User: A methionine sits beside a run of acidic residues at this site on an HPt domain-containing protein from unclassified Bacillota. What does a minibinder need there?

Target: MEENISLFIKDMGIDSLEDIVGLYQDFMDECNQLVLEIEKSFEENSFDMVFTEKLLHNLKGVSANLYVNEVFEKATILDDLLKTQDKNSYVYKEMFHLWQQVLAAYTVAKVGIINYFLQRGYNLTS

Starting binder: MRRRRRRRFLYFRSGMTADEREELARRRLERLLRIYARLVEKIAEEAPRRPPEEVERRFERIDDFFEALIERAFDRYLEAVEVKREERR

Predicted complex (target, then binder):
Amino acid sequence: MEENISLFIKDMGIDSLEDIVGLYQDFMDECNQLVLEIEKSFEENSFDMVFTEKLLHNLKGVSANLYVNEVFEKATILDDLLKTQDKNSYVYKEMFHLWQQVLAAYTVAKVGIINYFLQRGYNLTS
Amino acid sequence: MRRRRRRRFLYFRSGMTADEREELARRRLERLLRIYARLVEKIAEEAPRRPPEEVERRFERIDDFFEALIERAFDRYLEAVEVKREERR
């Protein structure tokens, strides 16, 4: 995350970390809720693929925008699979496996975001 | 009603009041607008000392980034206002 956030700051021409600390806090707050809803969707007896793809597409998009690249990459793979699905229980296991990879990437990304700003005098919450 | 509320509140903690959701959504939108305005002002101030093609690429980059974020934040704010209005009925 160190390199990713530094590149975001450079590309956007941002002069003050105070301007962007709120963006990354909002990112984590919103994505925490998206992640919780996606988890619930996978745990339900009736898997709502259309709804799940909508949530994942949002996670993918906001991750790309804030240069959270590993989440973007993992979410893209799962989103592409969700878009192409027929109703097949075998594919559900693959979707769930890919979801675990997205969740792992998101967990790592949050630690990286928190550490980046902590080292620079800003406390964010997970 | 419970299904409809769940889909409307995807970006907010469980247990927030309608007032709290509206305030948070408004604050998120205002942050994006403030940052965007500041970046536009900075590019405009630097423009006379920069190649025109560089200035154009910088405006395009921040417009591409912020347009989608602001639109989504605005939609979330309008949804929060509508939910608050519905609860008053």
């Amino acid at each position: 995350m160190e390199e990713n956030i530094s590149l975001f700051i450079k590309d956007m021409g941002i002069d003050s970390l105070e301007d962007i600390v709120g963006l990354y806090q909002d990112f984590m707050d919103e994505c925490n809720q998206l992640v919780l809803e996606i988890e619930k969707s996978f745990e339900e007896n009736s898997f709502d693929m259309v709804f799940t793809e909508k949530l994942l597409h949002n996670l993918k998009g906001v991750s790309a925008n804030l240069y959270v690249n590993e989440v973007f990459e993992k979410a893209t793979i799962l989103d592409d699979l969700l878009k192409t699905q027929d109703k097949n229980s075998y594919v559900y296991k693959e979707m769930f496996h890919l979801w675990q990879q997205v969740l792992a990437a998101y967990t790592v990304a949050k630690v990286g975001i928190i550490n980046y700003f902590l080292q620079r005098g800003y406390n964010l919450t997970s | 009603m419970r299904r409809r509320r769940r889909r409307r509140f995807l970006y907010f903690r469980s247990g927030m009041t309608a007032d709290e959701r509206e305030e948070l959504a408004r604050r998120r939108l205002e942050r994006l607008l403030r940052i965007y305005a500041r970046l536009v002002e900075k590019i405009a101030e630097e423009a006379p000392r920069r190649p025109p093609e560089e200035v154009e690429r910088r405006f395009e980059r921040i417009d591409d980034f912020f347009e989608a974020l602001i639109e989504r934040a605005f939609d979330r704010y309008l949804e929060a206002v509508e939910v608050k209005r519905e609860e008053r009925r």

Reply: We can compare each variant with the template, the best design so far. All structures and outcomes here are computed, so each verdict reflects a predicted interface and not a laboratory measurement.

User: What does I35A do in the binder's first helix?

Reply: It is predicted to impair binding severely. I35 rests against target D19 and L23, whereas alanine yields no reliable pose, probably because a methyl group cannot fill that space.

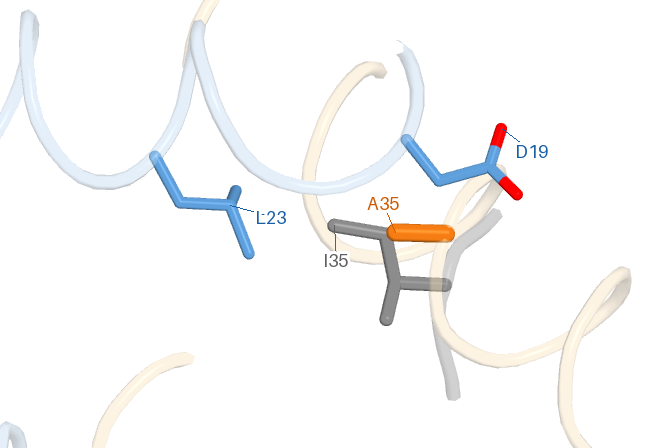
I35A by target D19 and L23, with the old side chain gray, the new one orange and target residues blue. The close-ups each come from a single predicted structure, whose polar contacts are dashed; the description keeps to bonds found in a majority of the models.

User: And I35V?

Reply: It ranks lower. Valine keeps target D19 but loses L23, and salt bridges to target E30 and E44 disappear elsewhere. Isoleucine's extra carbon seems to provide useful reach.

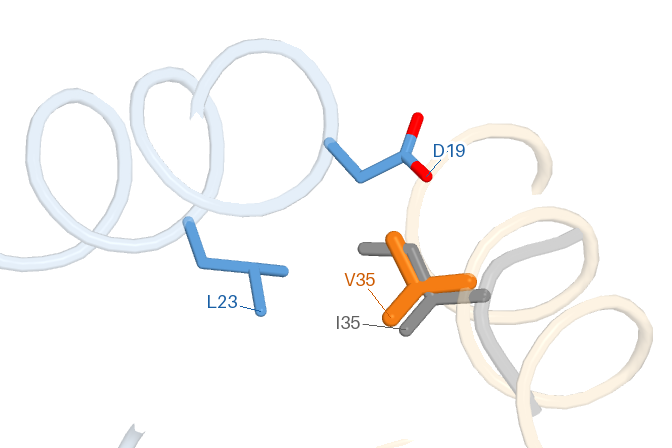
I35V with target D19 and L23.

User: What about R6H, in the binder's opening loop?

Reply: Predicted affinity is essentially unchanged. Histidine gives up arginine's salt bridges to target E37 and E44, but new ones elsewhere, to D19 and D29, may compensate. The template keeps R6.

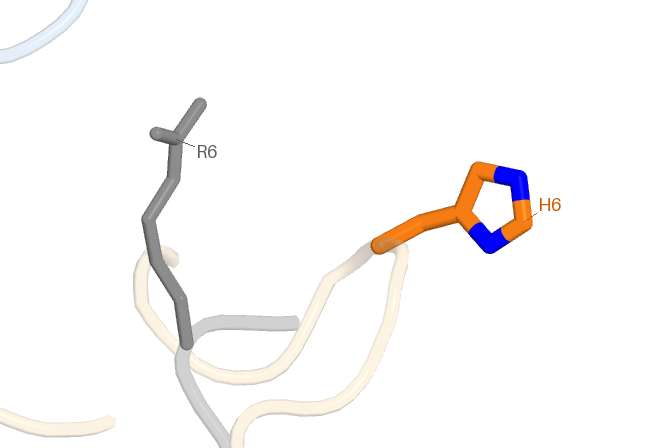
R6H, with the old binder overlaid on the new pose and no target residue near enough to draw.

User: How does R7L/R13Y/R76N fare, spanning the loop and second helix?

Reply: The modelled interface deteriorates. R7 lies against target F51, while leucine only grazes N58, and neither Y13 nor N76 makes a lasting contact. The pose shifts, taking binder L10 off target E37 and F51. No single change can be blamed.

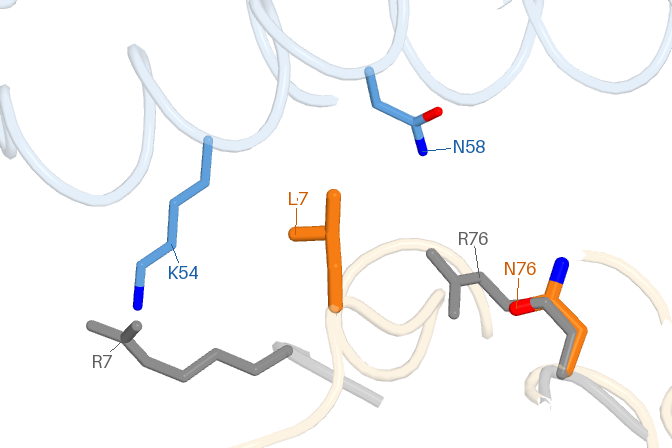
R7L/R76N near target K54 and N58, with the old binder overlaid on the new pose.

User: And R28K/F65L/L69F, across both helices?

Reply: This ranks far lower. Lysine keeps the salt bridge to target D26 but loses E30. Binder L65 adds target F8, and F69 adds L23 and L66, yet the loop's L10 leaves E37 and F51. Extra hydrophobic contact evidently guarantees nothing.

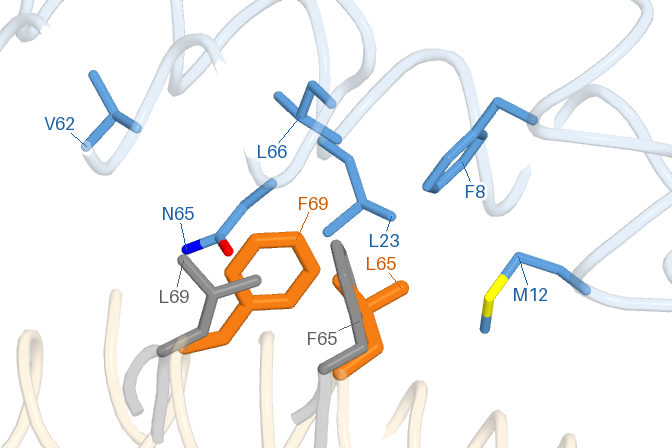
F65L/L69F among target F8, M12, L23, V62, N65 and L66.

User: What happens with L10K/R13Y/I35F?

Reply: Predicted affinity drops sharply, and no dependable pose emerges. Lysine puts a charge where leucine meets target F51, and phenylalanine may crowd D19 and L23, but these effects cannot be separated.

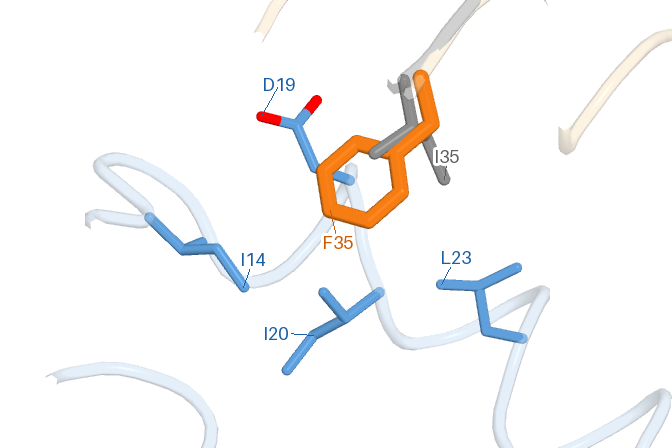
I35F beside target I14, D19, I20 and L23.

User: Does F12H in the loop matter?

Reply: It ranks about level, so the template stays. Phenylalanine only brushes target Q33 and histidine only brushes E37, suggesting a peripheral position.

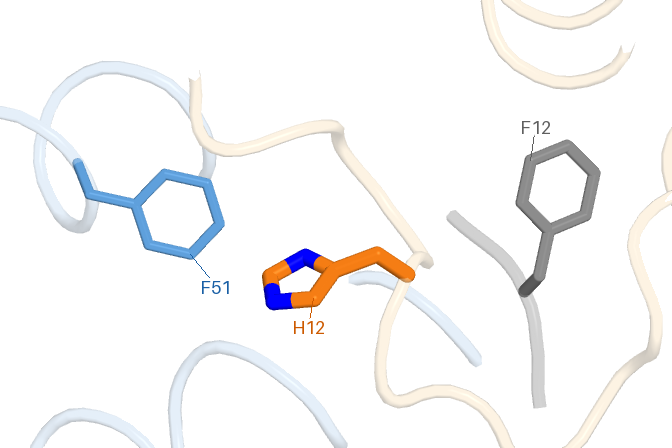
F12H near target F51, with the old binder overlaid on the new pose.

User: What about the helical changes R31V/R38K/F65K?

Reply: The modelled interface deteriorates badly, leaving no trustworthy pose. In the template, R31 pairs with target D26, R38 pairs with D19, and F65 covers M12. Losing the first charge or placing lysine against methionine could each be costly.

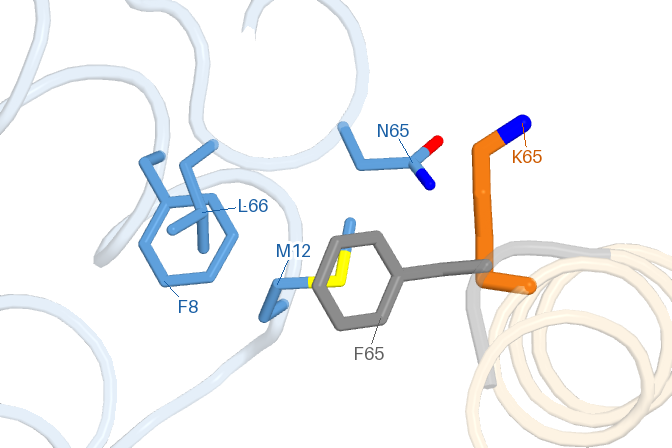
F65K overlaid on the template's pose, with target F8, M12, N65 and L66.

User: And R28N alone?

Reply: It is predicted to impair binding greatly, and the binder finds no convincing placement. Arginine bridges target D26 and E30; short, neutral asparagine presumably lacks the reach and charge to do so.

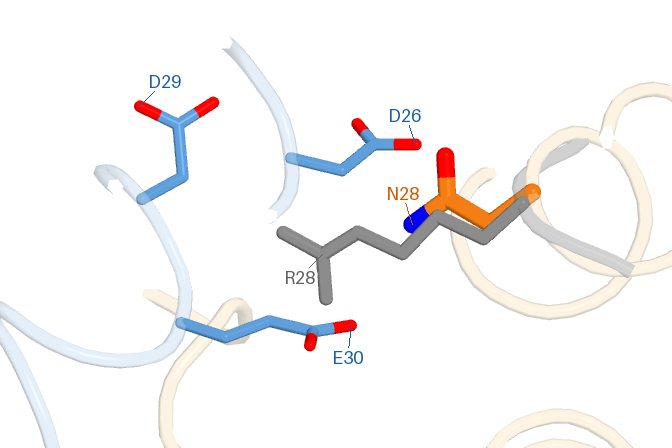
R28N overlaid on the template's pose, with target D26, D29 and E30.

User: What does R31L do, a helical turn along?

Reply: It ranks far lower, without a credible pose. Arginine lies along target G22 and L23 and pairs with D26. Leucine could offer hydrophobic contact but no charge, so the salt bridge probably matters.

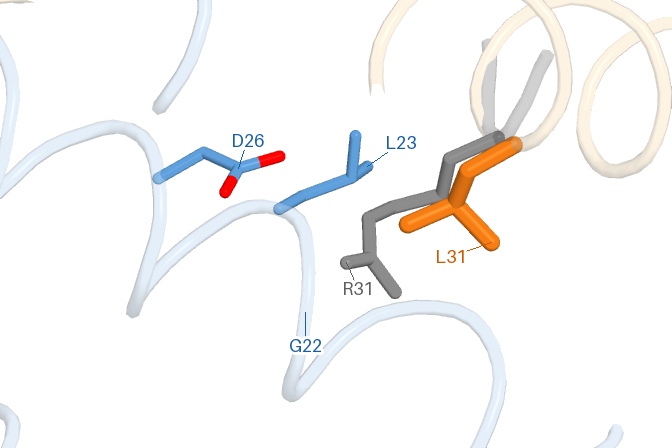
R31L overlaid on the template's pose, with target G22, L23 and D26.

User: And S14H, in the loop?

Reply: Predicted affinity hardly moves, and the change is not kept. Serine skims target Q33, and histidine skims Q33 and K40, both apparently at the rim of the interface.

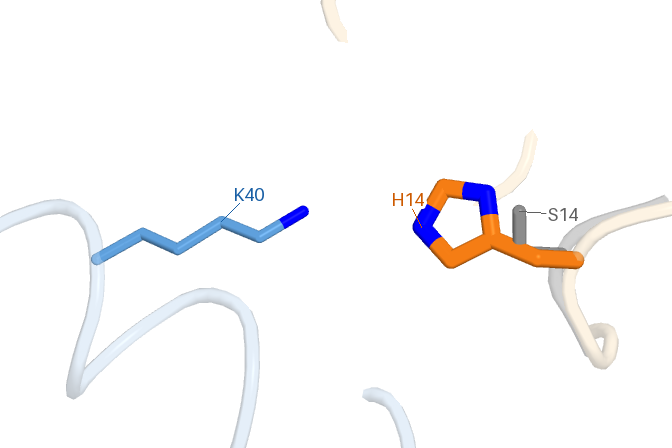
S14H near target K40.

User: How about R28K/L32M/R38H, all in the first helix?

Reply: The modelled interface deteriorates. Lysine bridges to target D29 instead of D26 and E30, methionine preserves leucine's contact with L23, and histidine loses the D19 salt bridge. Weaker charge pairing is plausible, though no change is isolated.

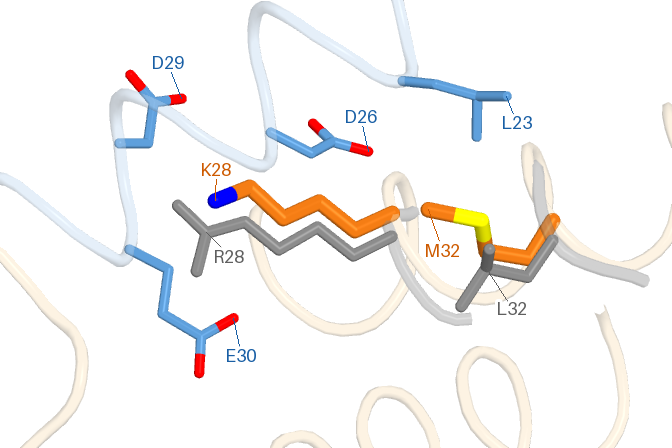
R28K/L32M with target L23, D26, D29 and E30.

User: What comes of L10Y/R58H/F74T?

Reply: It is predicted to improve binding and becomes the template. In the loop, tyrosine keeps leucine's contacts with target E37 and F51 and adds L34 and L55, a largely hydrophobic patch suited to a ring. In the second helix, R58 only grazes target G13, whereas histidine hydrogen-bonds to the M12 backbone. Position 74 has no stable contact either way. The credit belongs to the group.

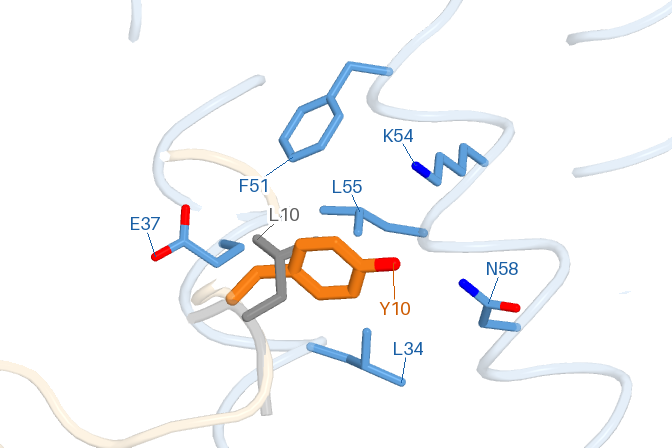
L10Y among target L34, E37, F51, K54, L55 and N58.

User: What does M16K do in that template's loop?

Reply: The ranking is about the same, so M16 stays. Methionine has no lasting contact and lysine just reaches target Q33. Binder R13 gains salt bridges to target E37 and E44 while Y10 loses E37, perhaps an even trade.

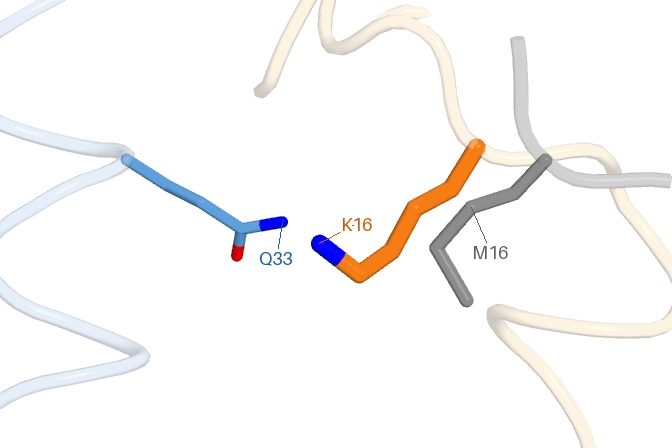
M16K near target Q33.

User: And Y10I/R13S/H58A?

Reply: Predicted affinity falls steeply. Isoleucine keeps target E37 and L55 but loses L34 and F51, serine loosens the Q33 contact, and alanine loses the hydrogen bond to M12. This fits a role for Y10 or H58 without distinguishing them.

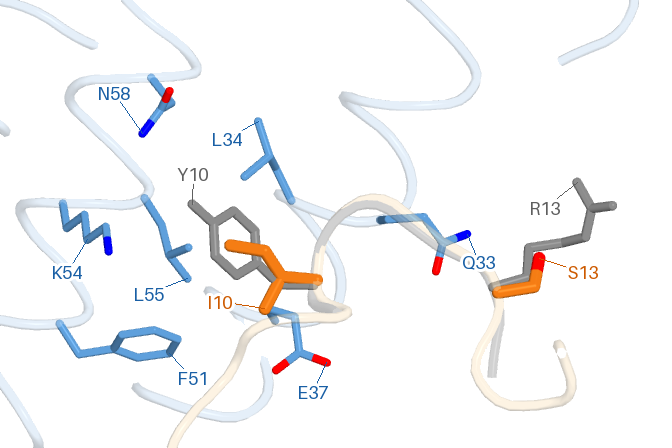
Y10I/R13S with target Q33, L34, E37, F51, K54, L55 and N58.

User: How does S14Q/R28Y/F65W compare?

Reply: It ranks lower. Glutamine makes no lasting contact, and tyrosine rests on target D26 as arginine does, but without a charge. Tryptophan trades target L66 for L23 and hydrogen-bonds to the N65 backbone. These contacts do not clearly explain the decline.

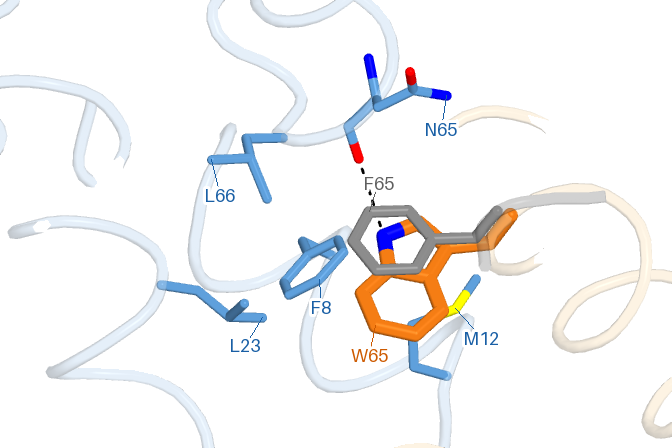
F65W among target F8, M12, L23, N65 and L66.

User: What about F65T alone?

Reply: The modelled interface improves, making this the template. Threonine keeps target M12 and N65 while giving up F8 and L66. Elsewhere, binder R28 regains its salt bridge to target D26, and binder L32 and L39 meet L23 and M12 respectively. A smaller side chain may let the first helix settle better.

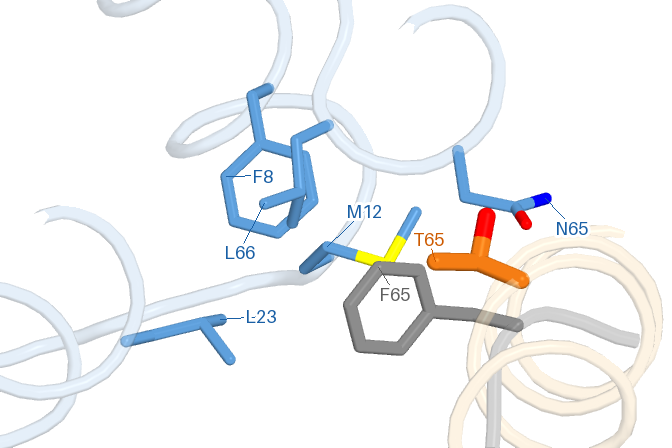
F65T with target F8, M12, L23, N65 and L66.

User: And S14P/D64R/T65F?

Reply: It is predicted to impair binding. Proline grazes target Q33 as serine does, and arginine loses aspartate's faint contact with target N65. Phenylalanine meets M12 and N65 like threonine, but binder R72 loses its hydrogen bond to N65. That fits a preference for threonine, though the other changes may contribute.

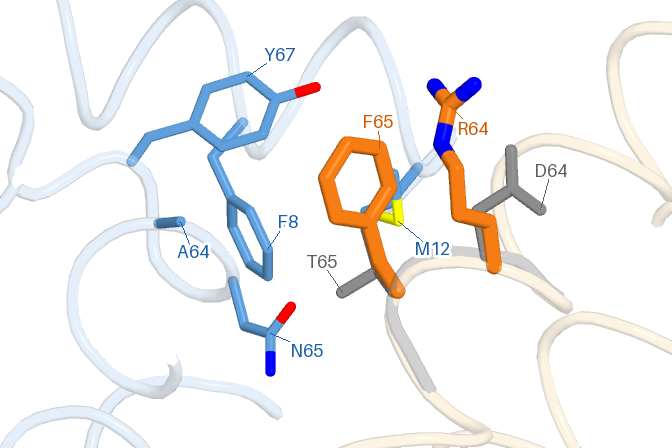
D64R/T65F near target F8, M12, A64, N65 and Y67.

User: Which design is best overall?

Reply: The one carrying L10Y/R58H/F65T/F74T, which ranks far above the start and has a confidently predicted interface.

Final binder: MRRRRRRRFYYFRSGMTADEREELARRRLERLLRIYARLVEKIAEEAPRRPPEEVERHFERIDDTFEALIERATDRYLEAVEVKREERR

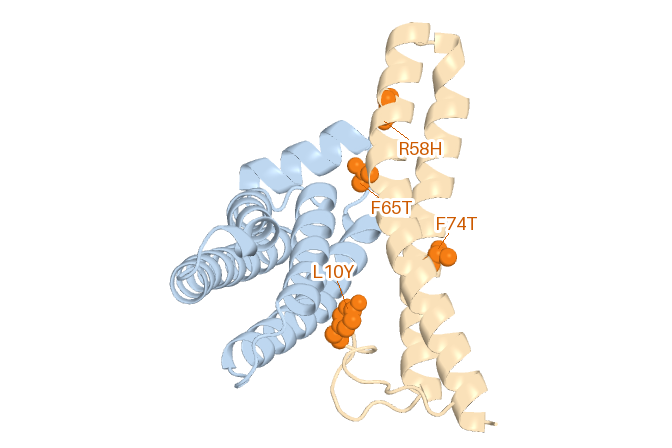
The final complex, with the target pale blue, the binder pale orange and side chains that differ from the start as orange spheres.

User: So what does this target want from a binder?

Reply: The predictions favor long, positive side chains along its acidic face, especially binder R28 and R31 by target D26 and E30, with R38 and K42 pairing with D19 and D15. Between them, position 35 does best with isoleucine.

Target M12 is surrounded by hydrophobic binder residues L39, I62 and F66, with compact T65 alongside and H58 bonding to its backbone. In the binder's loop, the favored design lays Y10 across target L34, F51 and L55, while Y11 hydrogen-bonds to N58.

Binder positions 6, 12, 14 and 16 tolerate the single changes tried. The predictions argue against short, neutral replacements for R28 or R31, shrinking I35, and an aromatic ring at position 65 where threonine suffices.